# Side-chain changes in a minibinder against a bacterial AIG2-like protein

An arginine on a target loop stands out at this site, touched by all three helices of a 63-residue minibinder. The target is a bacterial gamma-glutamylcyclotransferase AIG2-like domain-containing protein, or possibly one domain of it. All structures and binding outcomes here are computer predictions, not measurements.

Target sequence: MRLYFAYGSNMWNAQMEQRCPQSKKVGVARLLGYRWIISARRYANVVKSTRDEVEGVSFEISATDEVSLDIYEGVKSGSYQKVDLPVLYEGQEKVALVYVDPVTAEGCSTDEYIQRINLGLVDAKLSNAYVTRYVRRYIPARPS

Starting binder: MRRFTEESAEEVTREFRENRARMTDRDYDRLKRRLERALRENRGDPEAREYVEDLLKGLFEPD

That arginine is target R41. Each trial alters the best design so far, and every change is in the binder.

## Trial 1: D25→A

Binder D25, in helix 2, forms a salt bridge with target R42. Should D25→A be avoided?

Result: No, it boosts predicted binding and is carried forward. A25 rests against R42 instead. The contacts do not explain why giving up the salt bridge helps.

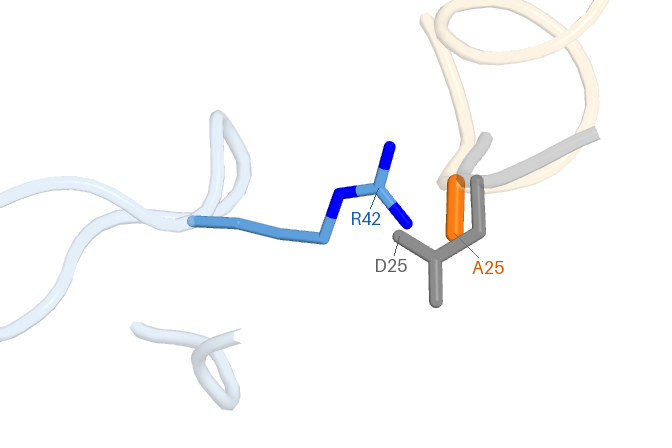
D25→A beside target R42, with the old side chain gray, the new one orange and target residues blue. Throughout, dashed lines are the polar contacts of just the one model drawn; only those that persist from model to model count as bonds in the text.

## Trial 2: A21→H and D63→N

Binder loop residue A21 has no lasting contact. The terminal D63 hydrogen-bonds to the target backbone from Y7 to N10 and lies near target E73. Is any binding penalty predicted from A21→H with D63→N?

Result: None; the prediction improves, and both changes stay. H21 lies against target P102 and V103, while N63 hydrogen-bonds to target Y7 and the A44 backbone and touches Y80. Added packing and relief of charge repulsion with E73 may both help, but neither is tested alone.

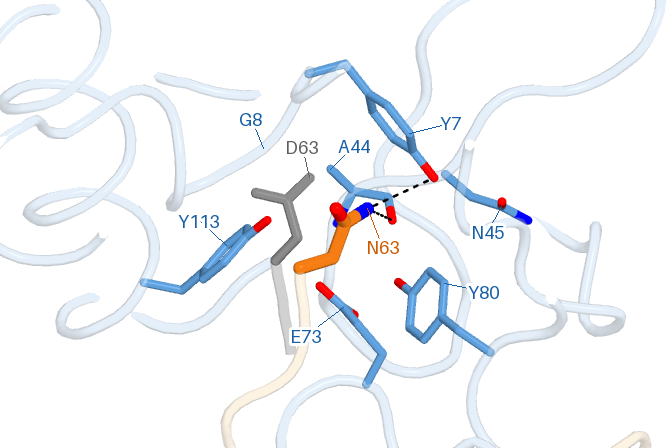
D63→N among target Y7, A44, E73 and Y80.

## Trial 3: L59→A

Binder L59, in helix 3, hydrogen-bonds through its backbone to target R41. What is the call on L59→A: keep, cut or indifferent?

Result: Cut; predicted binding worsens sharply. A59 only grazes target Y43, and binder F16 loses target R41 and G78. Leucine's bulk may hold this region in position.

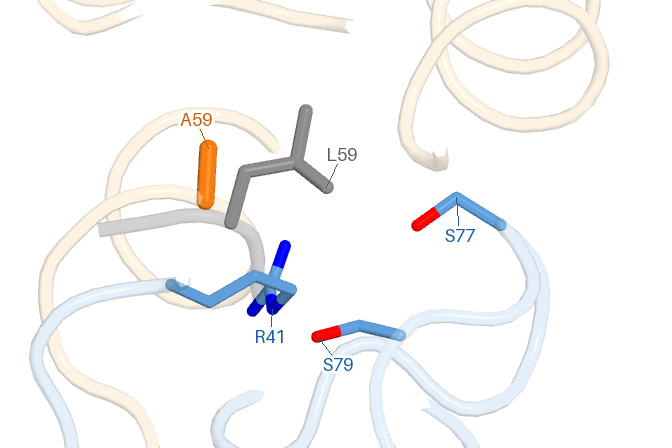
L59→A near target R41, S77 and S79.

## Trial 4: L59→Q

L59→Q puts a polar side chain on the same binder residue, whose backbone bonds to target R41. Is this predicted to be a better binder than the best design so far?

Result: No, it is modelled as a far poorer one, although Q59 hydrogen-bonds to target R41 and S77. Polar bonds apparently cannot replace leucine's nonpolar bulk.

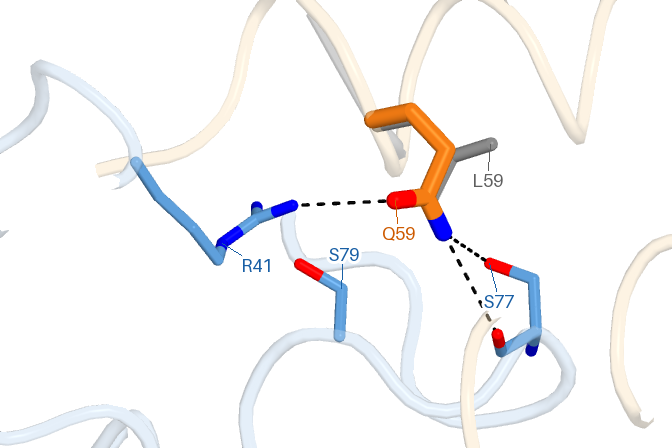
L59→Q with target R41, S77 and S79.

## Trial 5: H21→I

Binder H21 sits against the target loop residues P102 and V103. Is the H21→I variant expected to bind less well than the best design so far?

Result: Yes, far less well in the prediction. I21 touches only V103. A flat ring probably covers this pair better than a branched chain does.

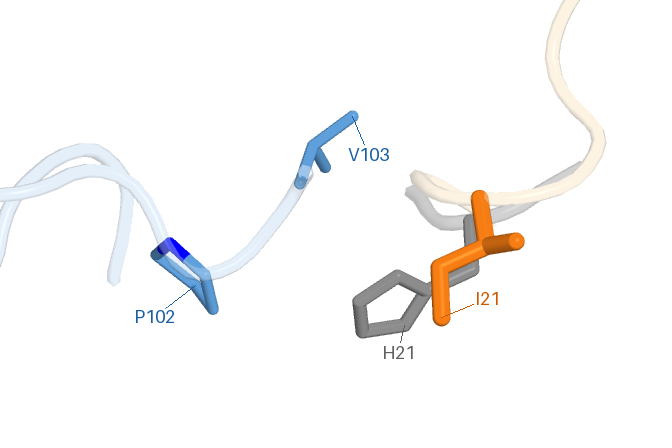
H21→I beside target P102 and V103.

## Trial 6: N63→F

Binder N63 hydrogen-bonds to target Y7, S9, A44, E73 and Y113. Which is predicted to bind more tightly, the N63→F variant or the best design so far?

Result: The best design so far, by a wide computed margin. The binder shifts, and F63 meets target Y43, E73, S79 and Y80, with backbone bonds to S9 and R116. The ring seems too large for asparagine's place and cannot make its side-chain hydrogen bonds.

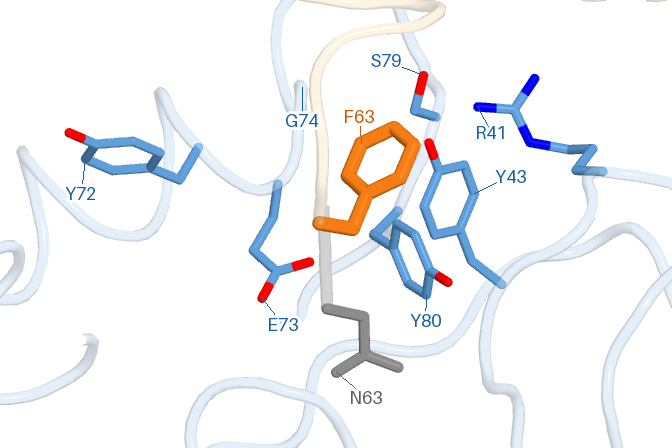
N63→F among target Y43, E73, S79 and Y80.

## Trial 7: E61→V

E61, in the binder's tail, makes a salt bridge and a backbone hydrogen bond with target R19. Should E61→V be avoided?

Result: Yes, predicted binding drops steeply. V61 retains the backbone bond, so the missing charge pair is a likely cause.

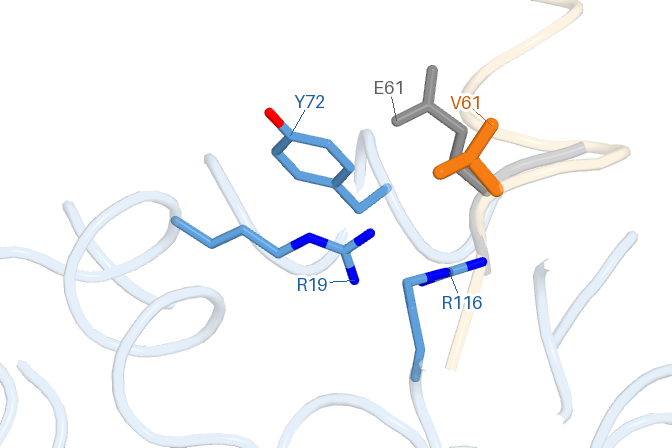
E61→V near target R19, Y72 and R116.

## Trial 8: L59→E and N63→A

Binder L59 bonds through its backbone to target R41, and N63's target partners include Y7 and A44. Do L59→E and N63→A carry a predicted penalty?

Result: Yes, a heavy one. The binder cannot be placed reliably, so there are no contacts to explain the loss or single out either change.

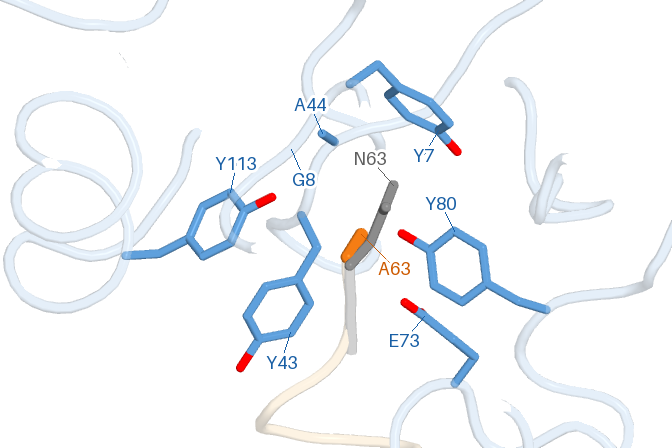
N63→A with target Y7, A44, E73 and Y80.

## Trial 9: F16→R and F60→L

Binder F16, in helix 1, leans on target R41, G78 and S79. In helix 3, F60's backbone bonds to target Y43. Is F16→R with F60→L a pair to keep, cut or treat as neutral?

Result: Cut; computed binding is much worse, and no dependable arrangement emerges. A positive charge beside target R41 could be repelled, but its effect is not isolated.

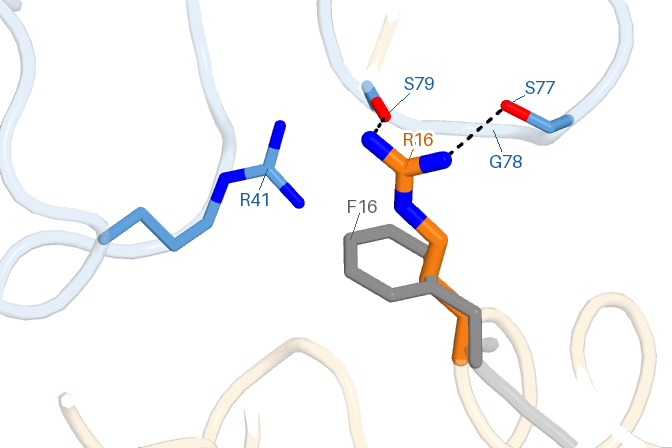
F16→R near target R41, G78 and S79.

## Trial 10: T13→H and L59→I

Binder T13, in helix 1, touches target S77, and L59's backbone bonds to target R41. Do T13→H and L59→I give a better predicted binder than the best design so far?

Result: No, a much poorer one is predicted. H13 adds a bond to the S77 backbone and I59 keeps the R41 bond, but binder F16 and R17 lose target G78 and K76, respectively. Either change might unsettle helix 1.

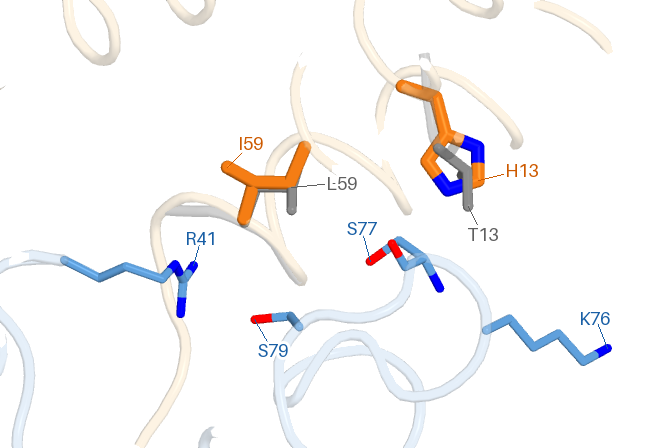
T13→H and L59→I with target R41, K76 and S77.

## Trial 11: T13→I and R17→Q

Binder T13 touches target S77. One turn along, R17 bonds to the target K76 backbone and contacts G78. With T13→I and R17→Q, is modelled binding weaker than for the best design so far?

Result: Yes, it is predicted to be far weaker. I13 still touches S77, while Q17 bonds to the S77 backbone instead of K76. Arginine's reach may matter, though the changes are not separated.

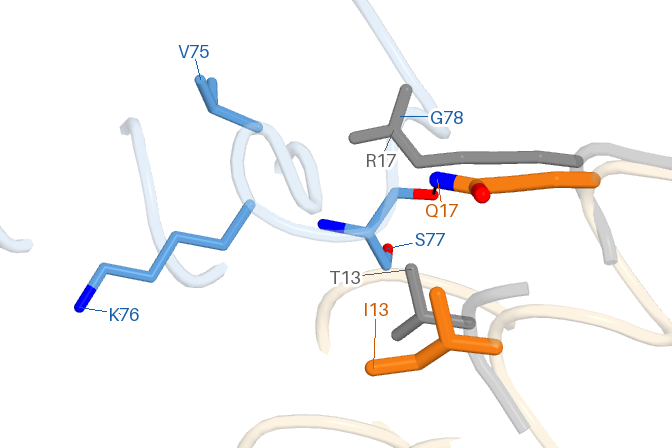
T13→I and R17→Q along target K76, S77 and G78.

## Trial 12: Y28→E

Binder Y28, in helix 2, lies against target R41. Which has tighter predicted binding, the Y28→E variant or the best design so far?

Result: The prediction strongly favors the best design so far. E28 scarcely reaches target R41 and R42, and binder D29 loses its salt bridge to R42. Opposite charges nearby seem insufficient without suitable geometry.

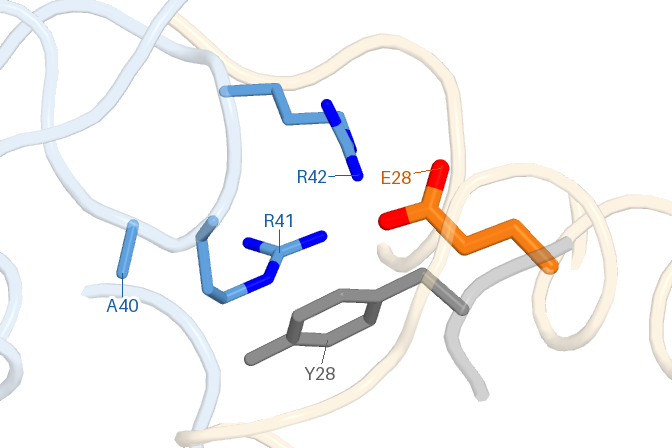
Y28→E near target A40, R41 and R42.

## Trial 13: F16→Q and F60→W

Binder F16 covers target R41, G78 and S79, while F60's backbone bonds to target Y43. Is any penalty expected from F16→Q with F60→W?

Result: Yes, a large predicted penalty. The binder's position becomes too uncertain to read contacts from. Losing one ring, enlarging the other or both could be responsible.

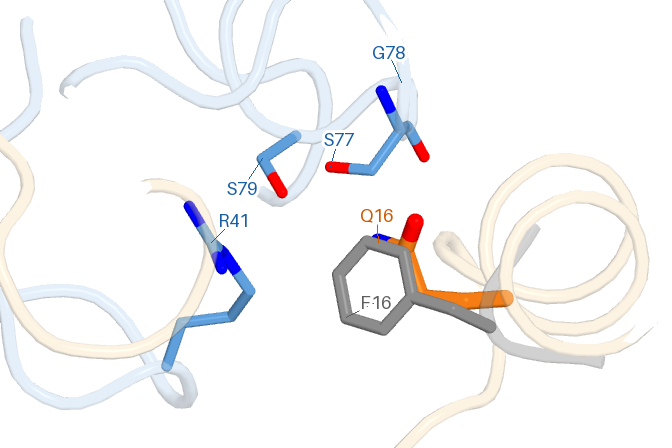
F16→Q with target R41, G78 and S79.

## Trial 14: R20→Q

Binder loop residue R20 bonds to the target G78 backbone and rests on P102 and V103. Does R20→Q cost any predicted binding?

Result: Yes, the computed cost is severe. Q20 trades those contacts for a hydrogen bond to target R41, and binder H21 loses P102. Glutamine is probably too short to span both target loops.

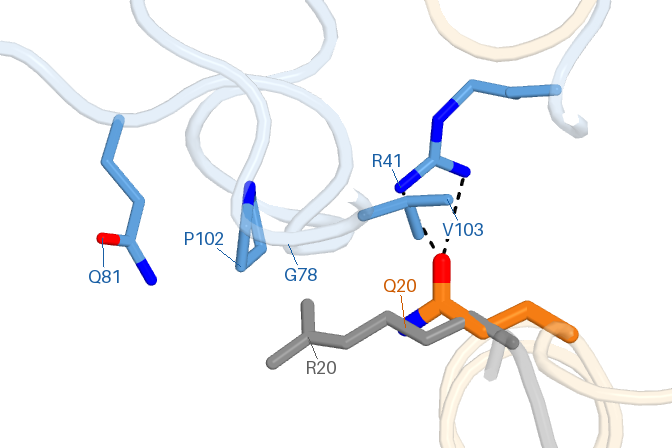
R20→Q among target R41, G78, P102 and V103.

## Trial 15: R20→I

R20→I puts a nonpolar side chain where the binder's arginine links target G78 with P102 and V103. Is the verdict keep, cut or indifferent?

Result: Cut; modelled binding falls a long way. I20 contacts target R41, P102 and V103, but its side chain cannot hydrogen-bond to G78, and binder F16 and L59 lose R41. Packing alone appears inadequate here.

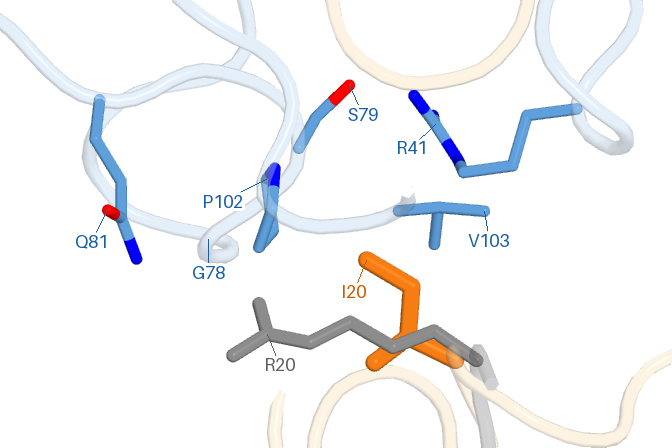
R20→I among target R41, G78, P102 and V103.

## Trial 16: Y28→Q

Y28→Q replaces the binder ring lying against target R41 with a neutral amide. Is this version predicted to bind better than the best design so far?

Result: Yes, it is the better predicted binder and is carried forward. Q28 still lies against R41 and adds hydrogen bonds to it and to the target A40 backbone. The amide's ability to both donate and accept bonds likely explains the advantage, since charged glutamate can only accept.

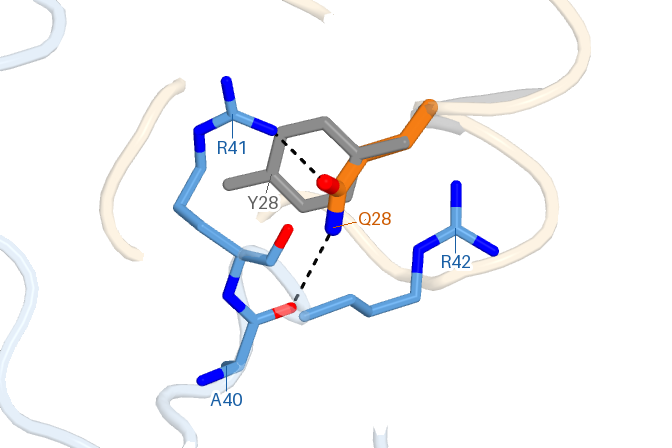
Y28→Q beside target A40, R41 and R42.

## Trial 17: F16→H

Binder F16 now contacts target R41 and G78. Is the F16→H variant expected to bind less well than the best design so far?

Result: Yes, predicted binding is much weaker. H16 hydrogen-bonds to target R41 and the S77 backbone, but binder R17 loses target K76 and G78. The smaller, polar ring may seat helix 1 less favorably.

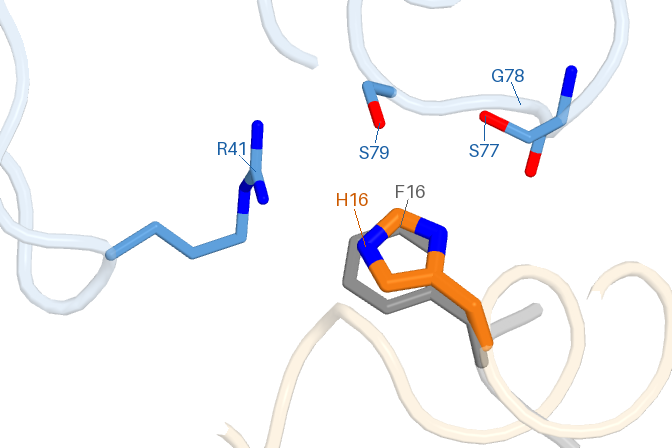
F16→H near target R41, S77, G78 and S79.

## Trial 18: Q28→I

Binder Q28 hydrogen-bonds to target A40 and R41. Which is modelled as binding more tightly, the Q28→I variant or the best design so far?

Result: The best design so far, by a large predicted gap. I28 touches R41 but makes neither bond, supporting the idea that glutamine's polar tip matters.

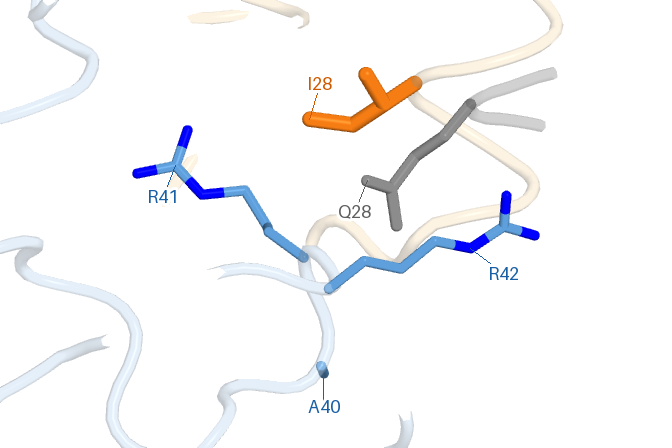
Q28→I beside target A40, R41 and R42.

## Trial 19: F16→L and R20→P

Binder F16 touches target R41 and G78, and binder R20 links G78 with P102 and V103. Should F16→L with R20→P be avoided?

Result: Yes, predicted binding drops greatly. L16 meets target A40, R41 and V103, P20 meets target A105, and binder R17 moves from K76 and G78 to P102. Helix 1 appears to slide, and either change could be the cause.

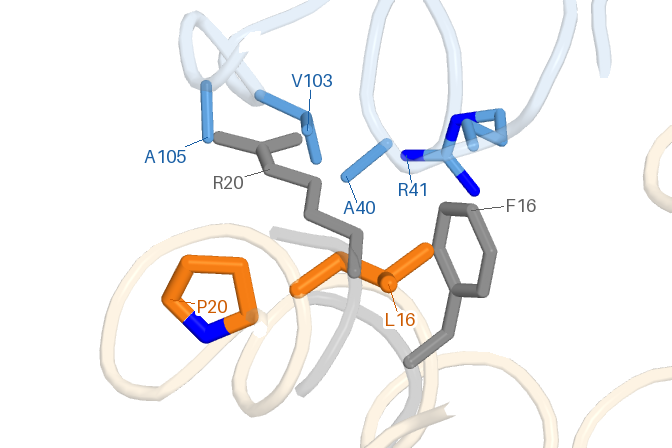
F16→L and R20→P with target A40, R41, V103 and A105, the old binder overlaid on the new pose.

## What the target wants from a binder

The overall best design carries A21→H, D25→A, Y28→Q and D63→N. Its interface is modelled with confidence, and its predicted binding is far better than the start's.

Final binder: MRRFTEESAEEVTREFRENRHRMTARDQDRLKRRLERALRENRGDPEAREYVEDLLKGLFEPN

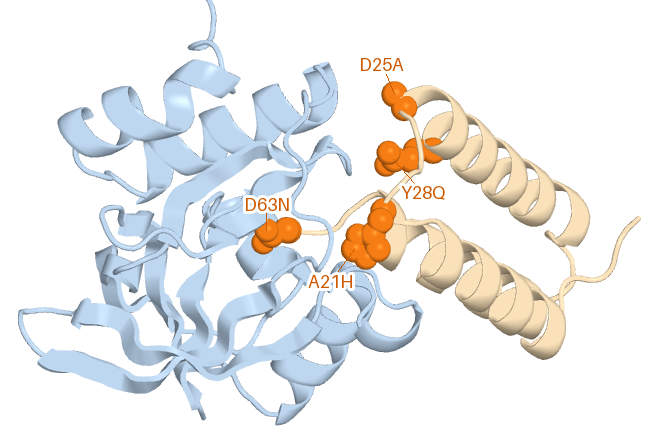
The final complex, with the target pale blue, the binder pale orange and side chains that differ from the start as orange spheres.

Around target R41, the predictions favor a large nonpolar ring at binder position 16, leucine at 59 and a neutral amide at 28. Across target G78, P102 and V103, they favor the long, hydrogen-bonding R20 and the flat ring of H21. In the binder's tail, they favor a compact amide at 63, near target Y7 and E73, and glutamate at 61, facing target R19, although that salt bridge is absent from the final model. Binder T13, R17 and F60 are reasonable to retain, but are varied only in paired changes.

The predictions argue against small or polar residues at 59, histidine at 16, shorter side chains at 20, isoleucine at 21 or 28, and a bulky ring at 63. They also caution against placing an acid opposite every target arginine: binder D29 keeps its salt bridge to R42, yet alanine outranks aspartate at 25, and glutamine outranks glutamate at 28. New hydrogen bonds seem most useful when the neighboring contacts survive.